Minibinder substitutions against a DUF1330 domain-containing protein

The target is a DUF1330 domain-containing protein from Ktedonobacterales.

Target sequence: MAAYLVFDVEKITDVEMMMEYRRLAAPTLKEYGVKFLVEGGGPYEVIEGERPTQGLVILQFEDTDHFRRWFNSSEYQEARKLRLRSSTAQVILIEGQ

Starting binder sequence: EEPLSEGERRIFDDIVREFRKALGEAKREGVFDSPDRREKLKRLIYKYMWKAERRIAALLPDEEAERAYRLLMRIRRRLKRITEEAVAEHQ

The predicted pose of the binder on its target:
Amino acid sequence: MAAYLVFDVEKITDVEMMMEYRRLAAPTLKEYGVKFLVEGGGPYEVIEGERPTQGLVILQFEDTDHFRRWFNSSEYQEARKLRLRSSTAQVILIEGQ
Amino acid sequence: EEPLSEGERRIFDDIVREFRKALGEAKREGVFDSPDRREKLKRLIYKYMWKAERRIAALLPDEEAERAYRLLMRIRRRLKRITEEAVAEHQ
């Protein structure tokens, strides 16, 4: 069953460090064959609701094991330290059908 | 600093223009007087950095990753300066 990871960044405390996170994280996604369903940074529209958002990133994995291999990789975990120090976010893993 | 290609200059100028417009809207909405001004303005800068990243990726191939990053950081410095100037003028 495909698995989906949803990133919704809530606050940014250091823009330069977030951009460095993205630079370091991007090759890990390519290396592990992770698919972008929604890249983020593109247009979006809030149809209903008042919760602030900057748009979402949605990643697709073959399954939860594929997600765990990427997420637990040393390369991604090093990059992740930058994200954690520069922002707060909701990061949710969802199993598909 | 290194010269920008025509495409790079266009991205730079477009992002700056769009950001100035968005910053002006934020000012009119009262963001500059809000208790969370710093956080809201950082989120605004990040939004436009994300837009810039996508446009640069469409322009430059993966082999130009270092050049792409340098352009992105050059844009970030400009957006930060614009924001700081606008806040200073408001106060």

All structures and outcomes here are computed predictions, and none has been checked by experiment.

1. With isoleucine in place of Lys51 and methionine in place of Glu53, the binder underperforms the starting design in silico. Lys51 only grazes target Gly41, whereas Glu53 lies against target Met19 and forms a salt bridge with target Arg22. The variant cannot be placed reliably, but losing that charge pair is a plausible cost. The starting design remains the baseline.

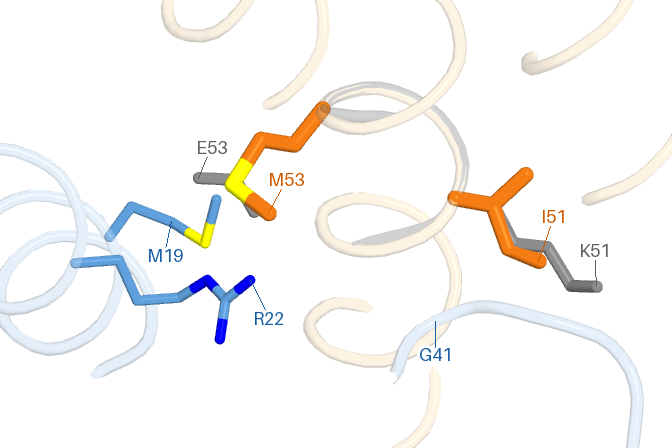
Methionine in place of Glu53 and isoleucine in place of Lys51, overlaid on the earlier pose near target Met19, Arg22 and Gly41, with old side chains gray, new ones orange and target residues blue. Throughout, dashed lines are the polar contacts of just the one model drawn; the text counts only contacts that most of the models share.

2. Leucine goes in place of both Lys42 and Met73, and computed binding goes up sharply. Leu42 gives up lysine's hydrogen bond to the backbone of target Thr13 but still touches that residue and reaches target Val15. Leu73 makes less contact than methionine does with target Glu16 and Met19. Nonpolar packing at position 42 may explain the gain, though neither substitution is tested alone. Both enter the baseline.

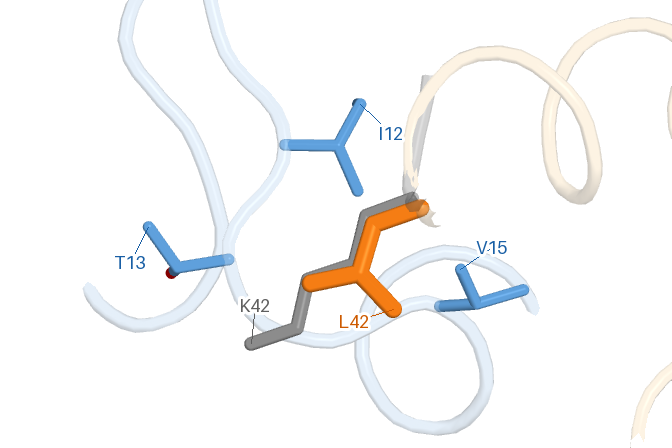
Leucine in place of Lys42, beside target Ile12, Thr13 and Val15.

3. Arginine in place of Lys47 and isoleucine in place of Tyr69 are predicted to impair binding severely. Arg47 merely brushes target Gln54. Tyr69 spans target Met19 and Arg23 and hydrogen-bonds to target Glu20, while isoleucine keeps only the Arg23 contact. A short, branched side chain probably cannot cover this helix as a ring does. The baseline stays.

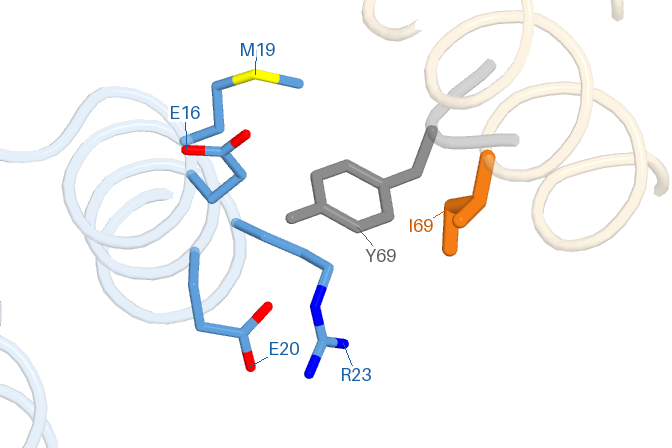
Isoleucine in place of Tyr69, beside target Glu16, Met19, Glu20 and Arg23.

4. This step puts tryptophan in place of Met49 and glutamine in place of Asp62. Computed binding goes down steeply, and neither is kept. In the baseline, Met49 rests on target Met19 and Asp62 pairs with target Lys30. The variant has no dependable pose, so crowding by tryptophan and loss of the loop's charge are only possible explanations.

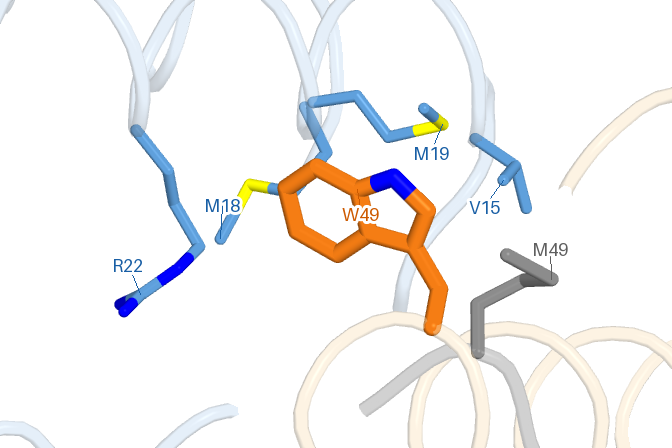
Tryptophan in place of Met49, beside target Val15, Met18, Met19 and Arg22.

5. With tyrosine in place of Glu39 and asparagine in place of Trp50, the design underperforms in silico and is set aside. Tyr39 keeps the contact with target Lys11 and adds a hydrogen bond to the backbone of target Glu10. Asn50 trades tryptophan's packing against target Arg22, Gly40, Gly41 and Val57 for a hydrogen bond to that arginine, and binder Arg76 loses its salt bridge to target Glu16. The new bonds apparently do not repay these losses.

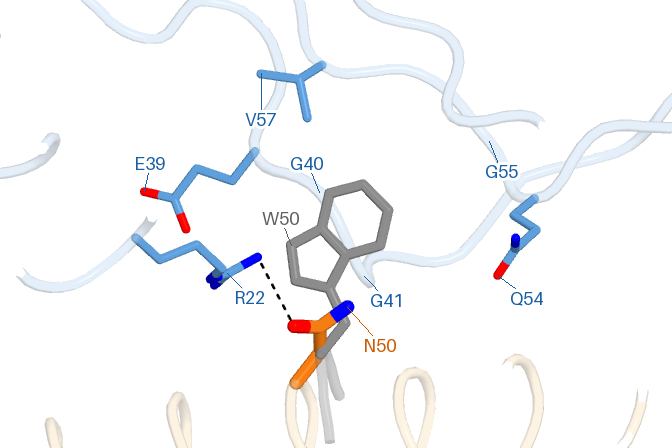
Asparagine in place of Trp50, near target Arg22, Gly40, Gly41 and Val57.

6. Valine in place of Ile45 and lysine in place of Glu53 send computed binding far down, leaving the baseline unchanged. No trustworthy pose emerges. Valine shortens the side chain that meets target Val15, and lysine puts a positive charge where glutamate pairs with target Arg22, so repulsion may contribute.

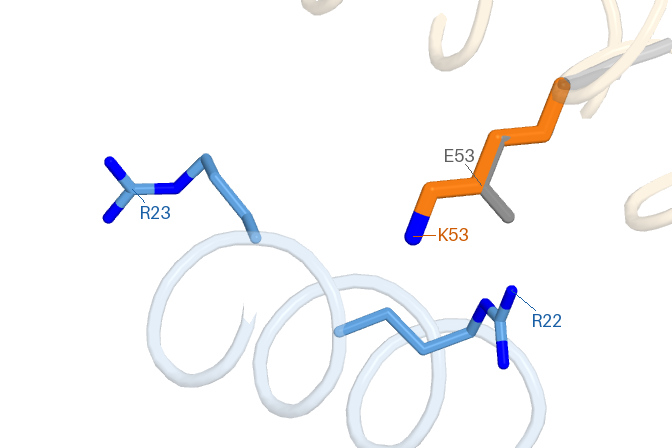
Lysine in place of Glu53, overlaid on the earlier pose near target Arg22 and Arg23.

7. Leucine in place of Trp50 and glutamate in place of Asp62 are predicted to improve binding greatly. Leu50 no longer reaches target Val57 but still covers target Arg22, Gly40 and Gly41. The longer Glu62 keeps the salt bridge to target Lys30 and now also lies against it. Binder Tyr46 and Glu53 regain contact with target Met19, suggesting that a smaller nonpolar residue lets helix 2 settle closer. Both substitutions carry forward and share the credit.

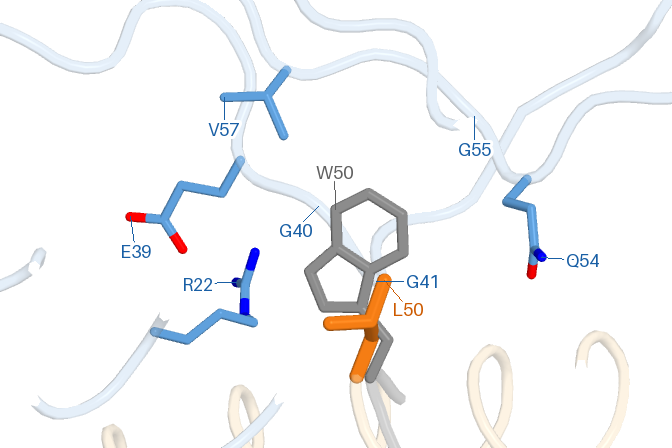
Leucine in place of Trp50, near target Arg22, Gly40, Gly41 and Val57.

8. With proline in place of Tyr46 and serine in place of Tyr69, the variant underperforms by a wide margin in silico and is dropped. Its placement is uncertain. In the baseline, Tyr46 sits among target Ile12, Val15, Met18, Met19 and Arg22, and Tyr69 covers target Met19, Glu20 and Arg23. Removing both rings likely strips away much of the interface, and proline may also distort helix 2.

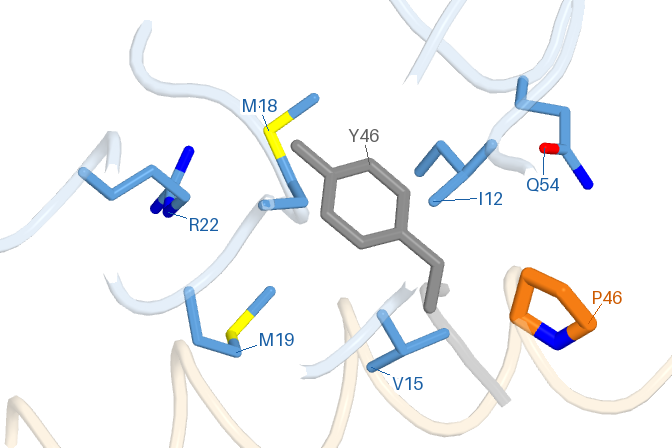
Proline in place of Tyr46, near target Ile12, Val15, Met18, Met19 and Arg22.

9. This step combines glutamine in place of Glu39, threonine in place of Tyr46, glycine in place of Leu50 and glutamate in place of Tyr69. Computed binding drops heavily, and the baseline stands. No convincing complex is predicted, plausibly because both rings and the leucine are gone from around target Met19 and Arg22.

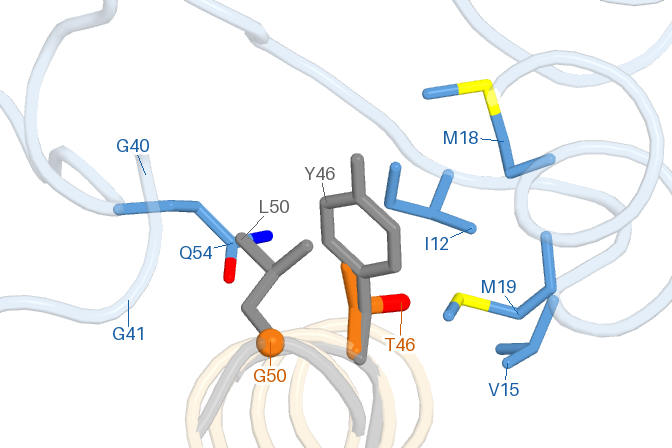
Threonine in place of Tyr46 and glycine in place of Leu50, overlaid on the earlier pose near target Ile12, Met18, Met19 and Gly41.

10. Alanine in place of Arg43, valine in place of both Met49 and Arg76, and glutamate in place of Ala65 together outperform the baseline in silico. Ala43 largely lets go of target Gln54. Val49 keeps target Met19 and adds target Val15, while Val76 firms up glancing contacts with target Val15 and Glu16. Glu65 forms a new salt bridge with target Arg23, as does binder Arg77 with target Glu16. Closer nonpolar packing may help, but the contributions cannot be separated. All four are adopted.

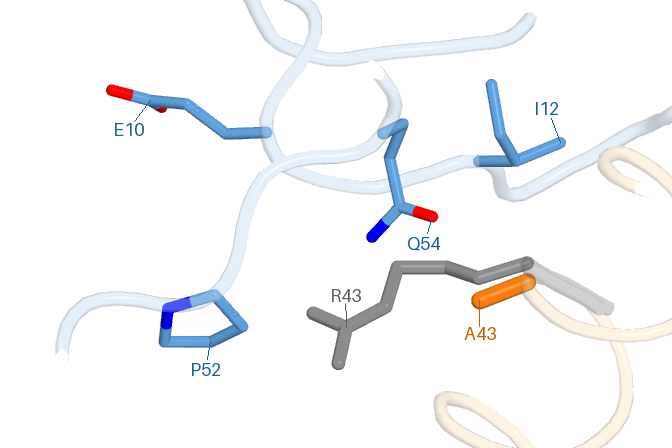
Alanine in place of Arg43, beside target Glu10, Ile12, Pro52 and Gln54.

11. Alanine in place of both Arg54 and Glu65 leaves computed binding about level. The binder loses the contacts of Arg54 with target Gly41 and Gly42 and the bridge to target Arg23, while its Lys80 picks up a bridge to target Glu16. The lost contacts seem either minor or compensated. The baseline is retained.

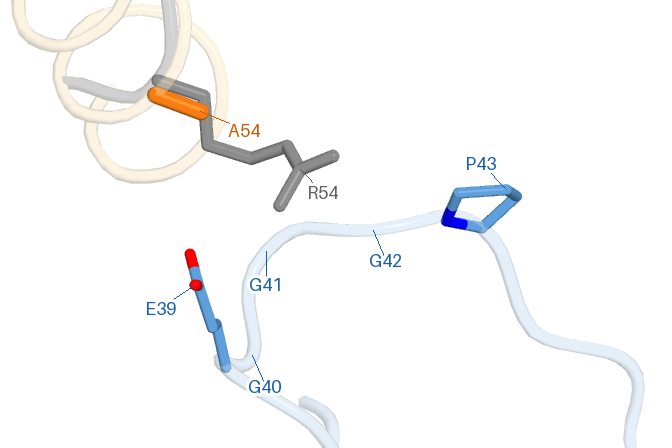
Alanine in place of Arg54, beside the target loop from Glu39 to Pro43.

12. With alanine in place of Glu65 and phenylalanine in place of Tyr69, the design roughly matches the baseline in silico and does not replace it. The bridge to target Arg23 goes again, as do the hydrogen bonds to target Glu20, but Phe69 still covers target Met19, Glu20 and Arg23. The ring appears to matter more than its hydroxyl.

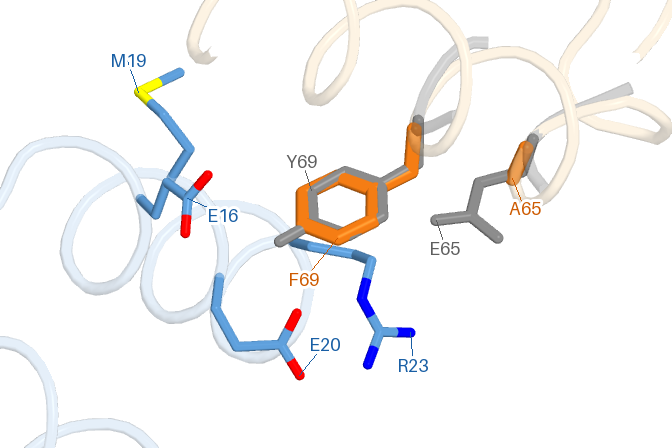
Phenylalanine in place of Tyr69 and alanine in place of Glu65, near target Met19, Glu20 and Arg23.

13. Serine in place of Ala43, phenylalanine in place of Tyr46, isoleucine in place of Arg54 and arginine in place of Leu72 are predicted to impair binding greatly. Phe46 stays well packed but exchanges target Met19 and Gln54 for target Val15 and Arg22, and binder Val49, Leu50 and Glu65 all lose interactions. Arg72 still touches target Met19, bringing a charge to a nonpolar spot. That mismatch is one possible cause, though the contacts single out none. The set is rejected.

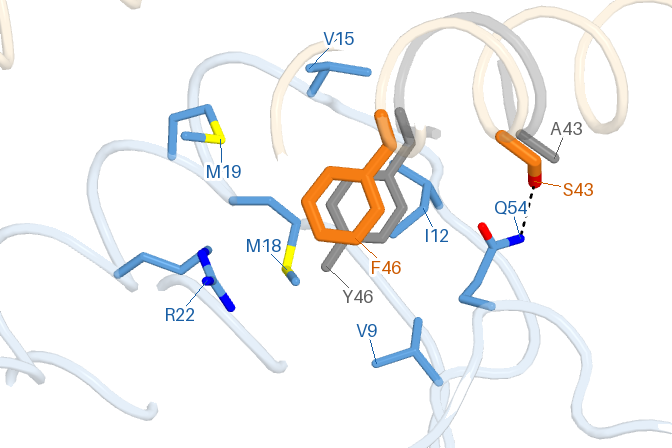
Phenylalanine in place of Tyr46 and serine in place of Ala43, near target Ile12, Met18, Met19 and Gln54.

14. Tryptophan in place of Tyr69 and tyrosine in place of Val76 make little predicted difference. Trp69 leaves target Glu20 but holds target Met19 and Arg23, again suggesting that a ring suffices. Tyr76 additionally reaches target Met19 as binder Tyr46 and Leu50 lose it, so gains and losses may cancel. Neither is carried forward.

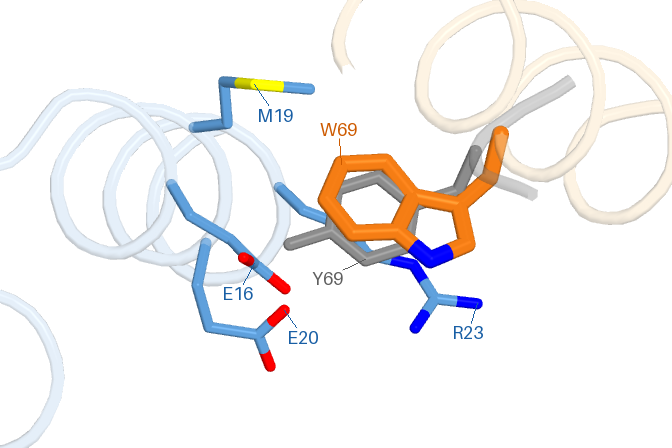
Tryptophan in place of Tyr69, beside target Glu16, Met19, Glu20 and Arg23.

15. This step puts alanine in place of both Ser34 and Arg54. Computed binding holds steady, and so does the baseline. Position 34 lies in a binder loop with no lasting target contact before or after, which suggests that the contact of Arg54 with target Gly41 and Gly42 adds little.

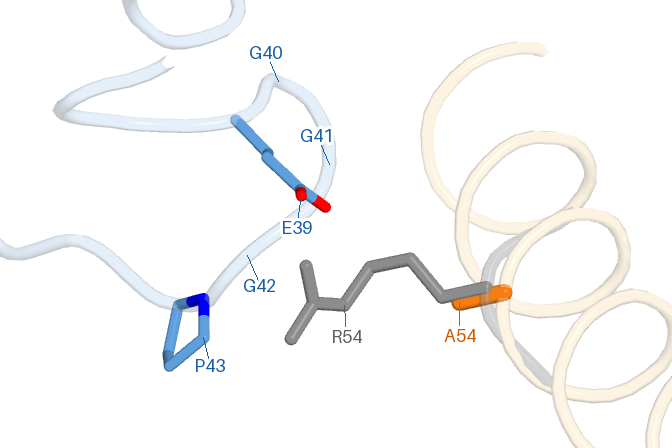
Alanine in place of Arg54, near target Gly40, Gly41 and Gly42.

16. With arginine in place of Glu39 and lysine in place of Leu50, computed binding goes down sharply. Arg39 touches target Lys11 as glutamate does, but now brings like charges together. Lys50 keeps target Gly41 while losing target Met19 and Arg22. Lost nonpolar packing and repulsion could both contribute, and the pair is discarded.

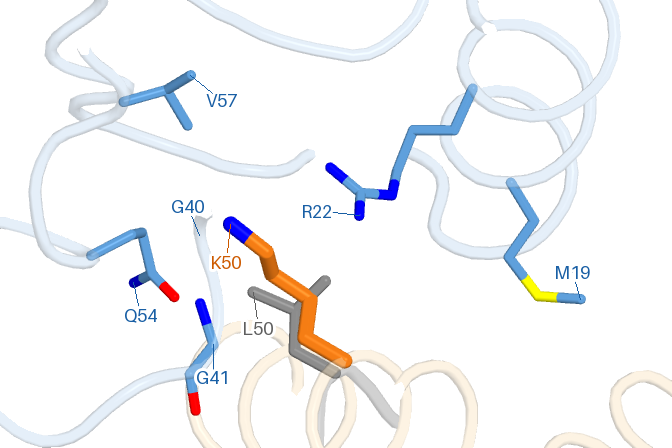
Lysine in place of Leu50, near target Met19, Arg22, Gly40 and Gly41.

17. Alanine in place of Arg54 and phenylalanine in place of Tyr69 perform on a par with the baseline in silico. Contacts from position 54 to the target's glycine loop disappear, along with the hydrogen bonds to target Glu20, while the ring keeps its packing. This supports the reading of steps 12 and 15. The baseline stays.

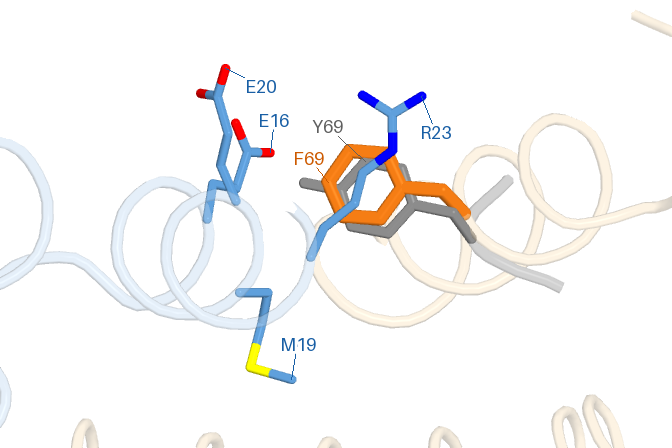
Phenylalanine in place of Tyr69, beside target Glu16, Met19, Glu20 and Arg23.

18. With alanine in place of Arg54 and lysine in place of Arg77, predicted binding is essentially unchanged. Ala54 again falls short of the target. Lys77 loses arginine's salt bridge to target Glu16, but binder Lys80 forms one, perhaps making up for it. Neither substitution is kept.

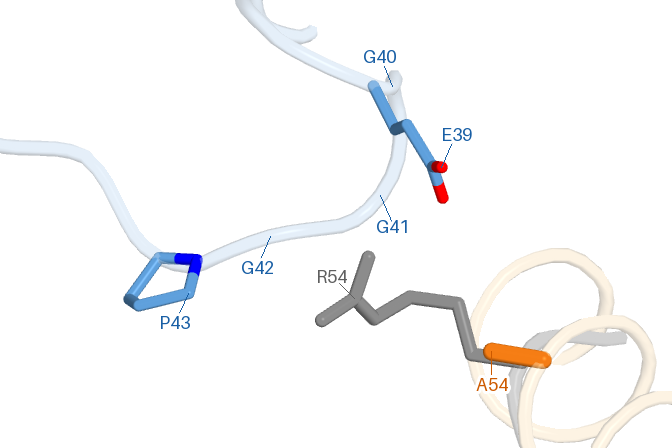
Alanine in place of Arg54, shown with target residues Glu39 through Pro43.

19. Aspartate in place of Arg38 and leucine in place of Ile45 are about neutral in silico and are not adopted. Asp38 gives up only a faint contact with target Thr13, and Leu45 meets target Val15 as isoleucine does. Binder Glu65 loses its bridge to target Arg23, and binder Val76 its contact with target Val15, at no evident cost.

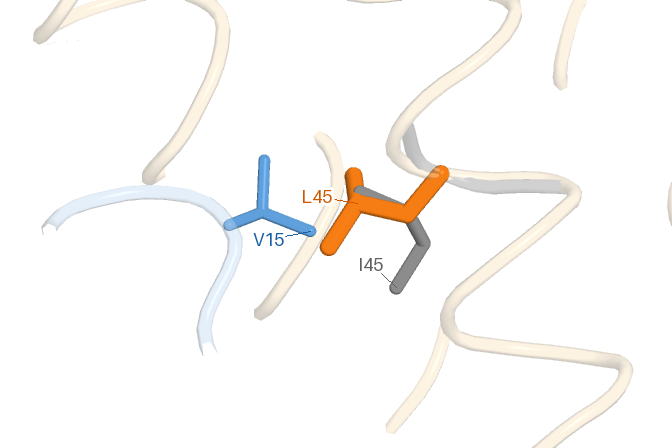
Leucine in place of Ile45, beside target Val15.

The best design overall is the baseline from step 10, which also carries the substitutions of steps 2 and 7. It far outperforms the starting design in silico, and its interface is predicted with confidence.

Final binder sequence: EEPLSEGERRIFDDIVREFRKALGEAKREGVFDSPDRREKLLALIYKYVLKAERRIAALLPEEEEERAYRLLLRIVRRLKRITEEAVAEHQ

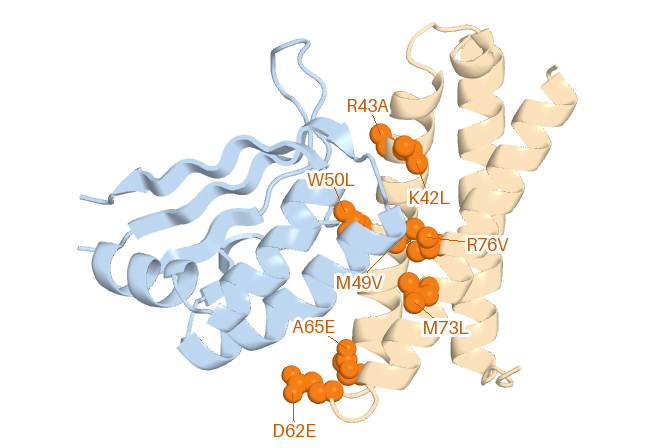
The whole final complex, with the target pale blue, the binder pale orange and side chains that differ from the start as orange spheres.

The predictions favor a binder that covers the target helix around Val15 and Met19 with nonpolar side chains. On binder helix 2, that means Tyr46 surrounded by aliphatic residues: leucine at 42 and 50, isoleucine or leucine at 45, and valine at 49. Helix 3 adds leucine at 72 and 73, valine or tyrosine at 76, and an aromatic ring at 69, where tyrosine, phenylalanine and tryptophan all appear to serve. Around this patch, the predictions favor glutamate at 53 facing target Arg22 and at 62 facing target Lys30. Binder Arg54, Glu65 and the Tyr69 hydroxyl look dispensable.

The changes to avoid, by the same predictions, are losing the ring at 46 or 69, a polar residue or glycine at 50, and removing or reversing the charge at 53. Tryptophan at 49 and arginine at 39 or 72 are also suspect. Because every step changes several residues, each of these preferences is an inference from combinations.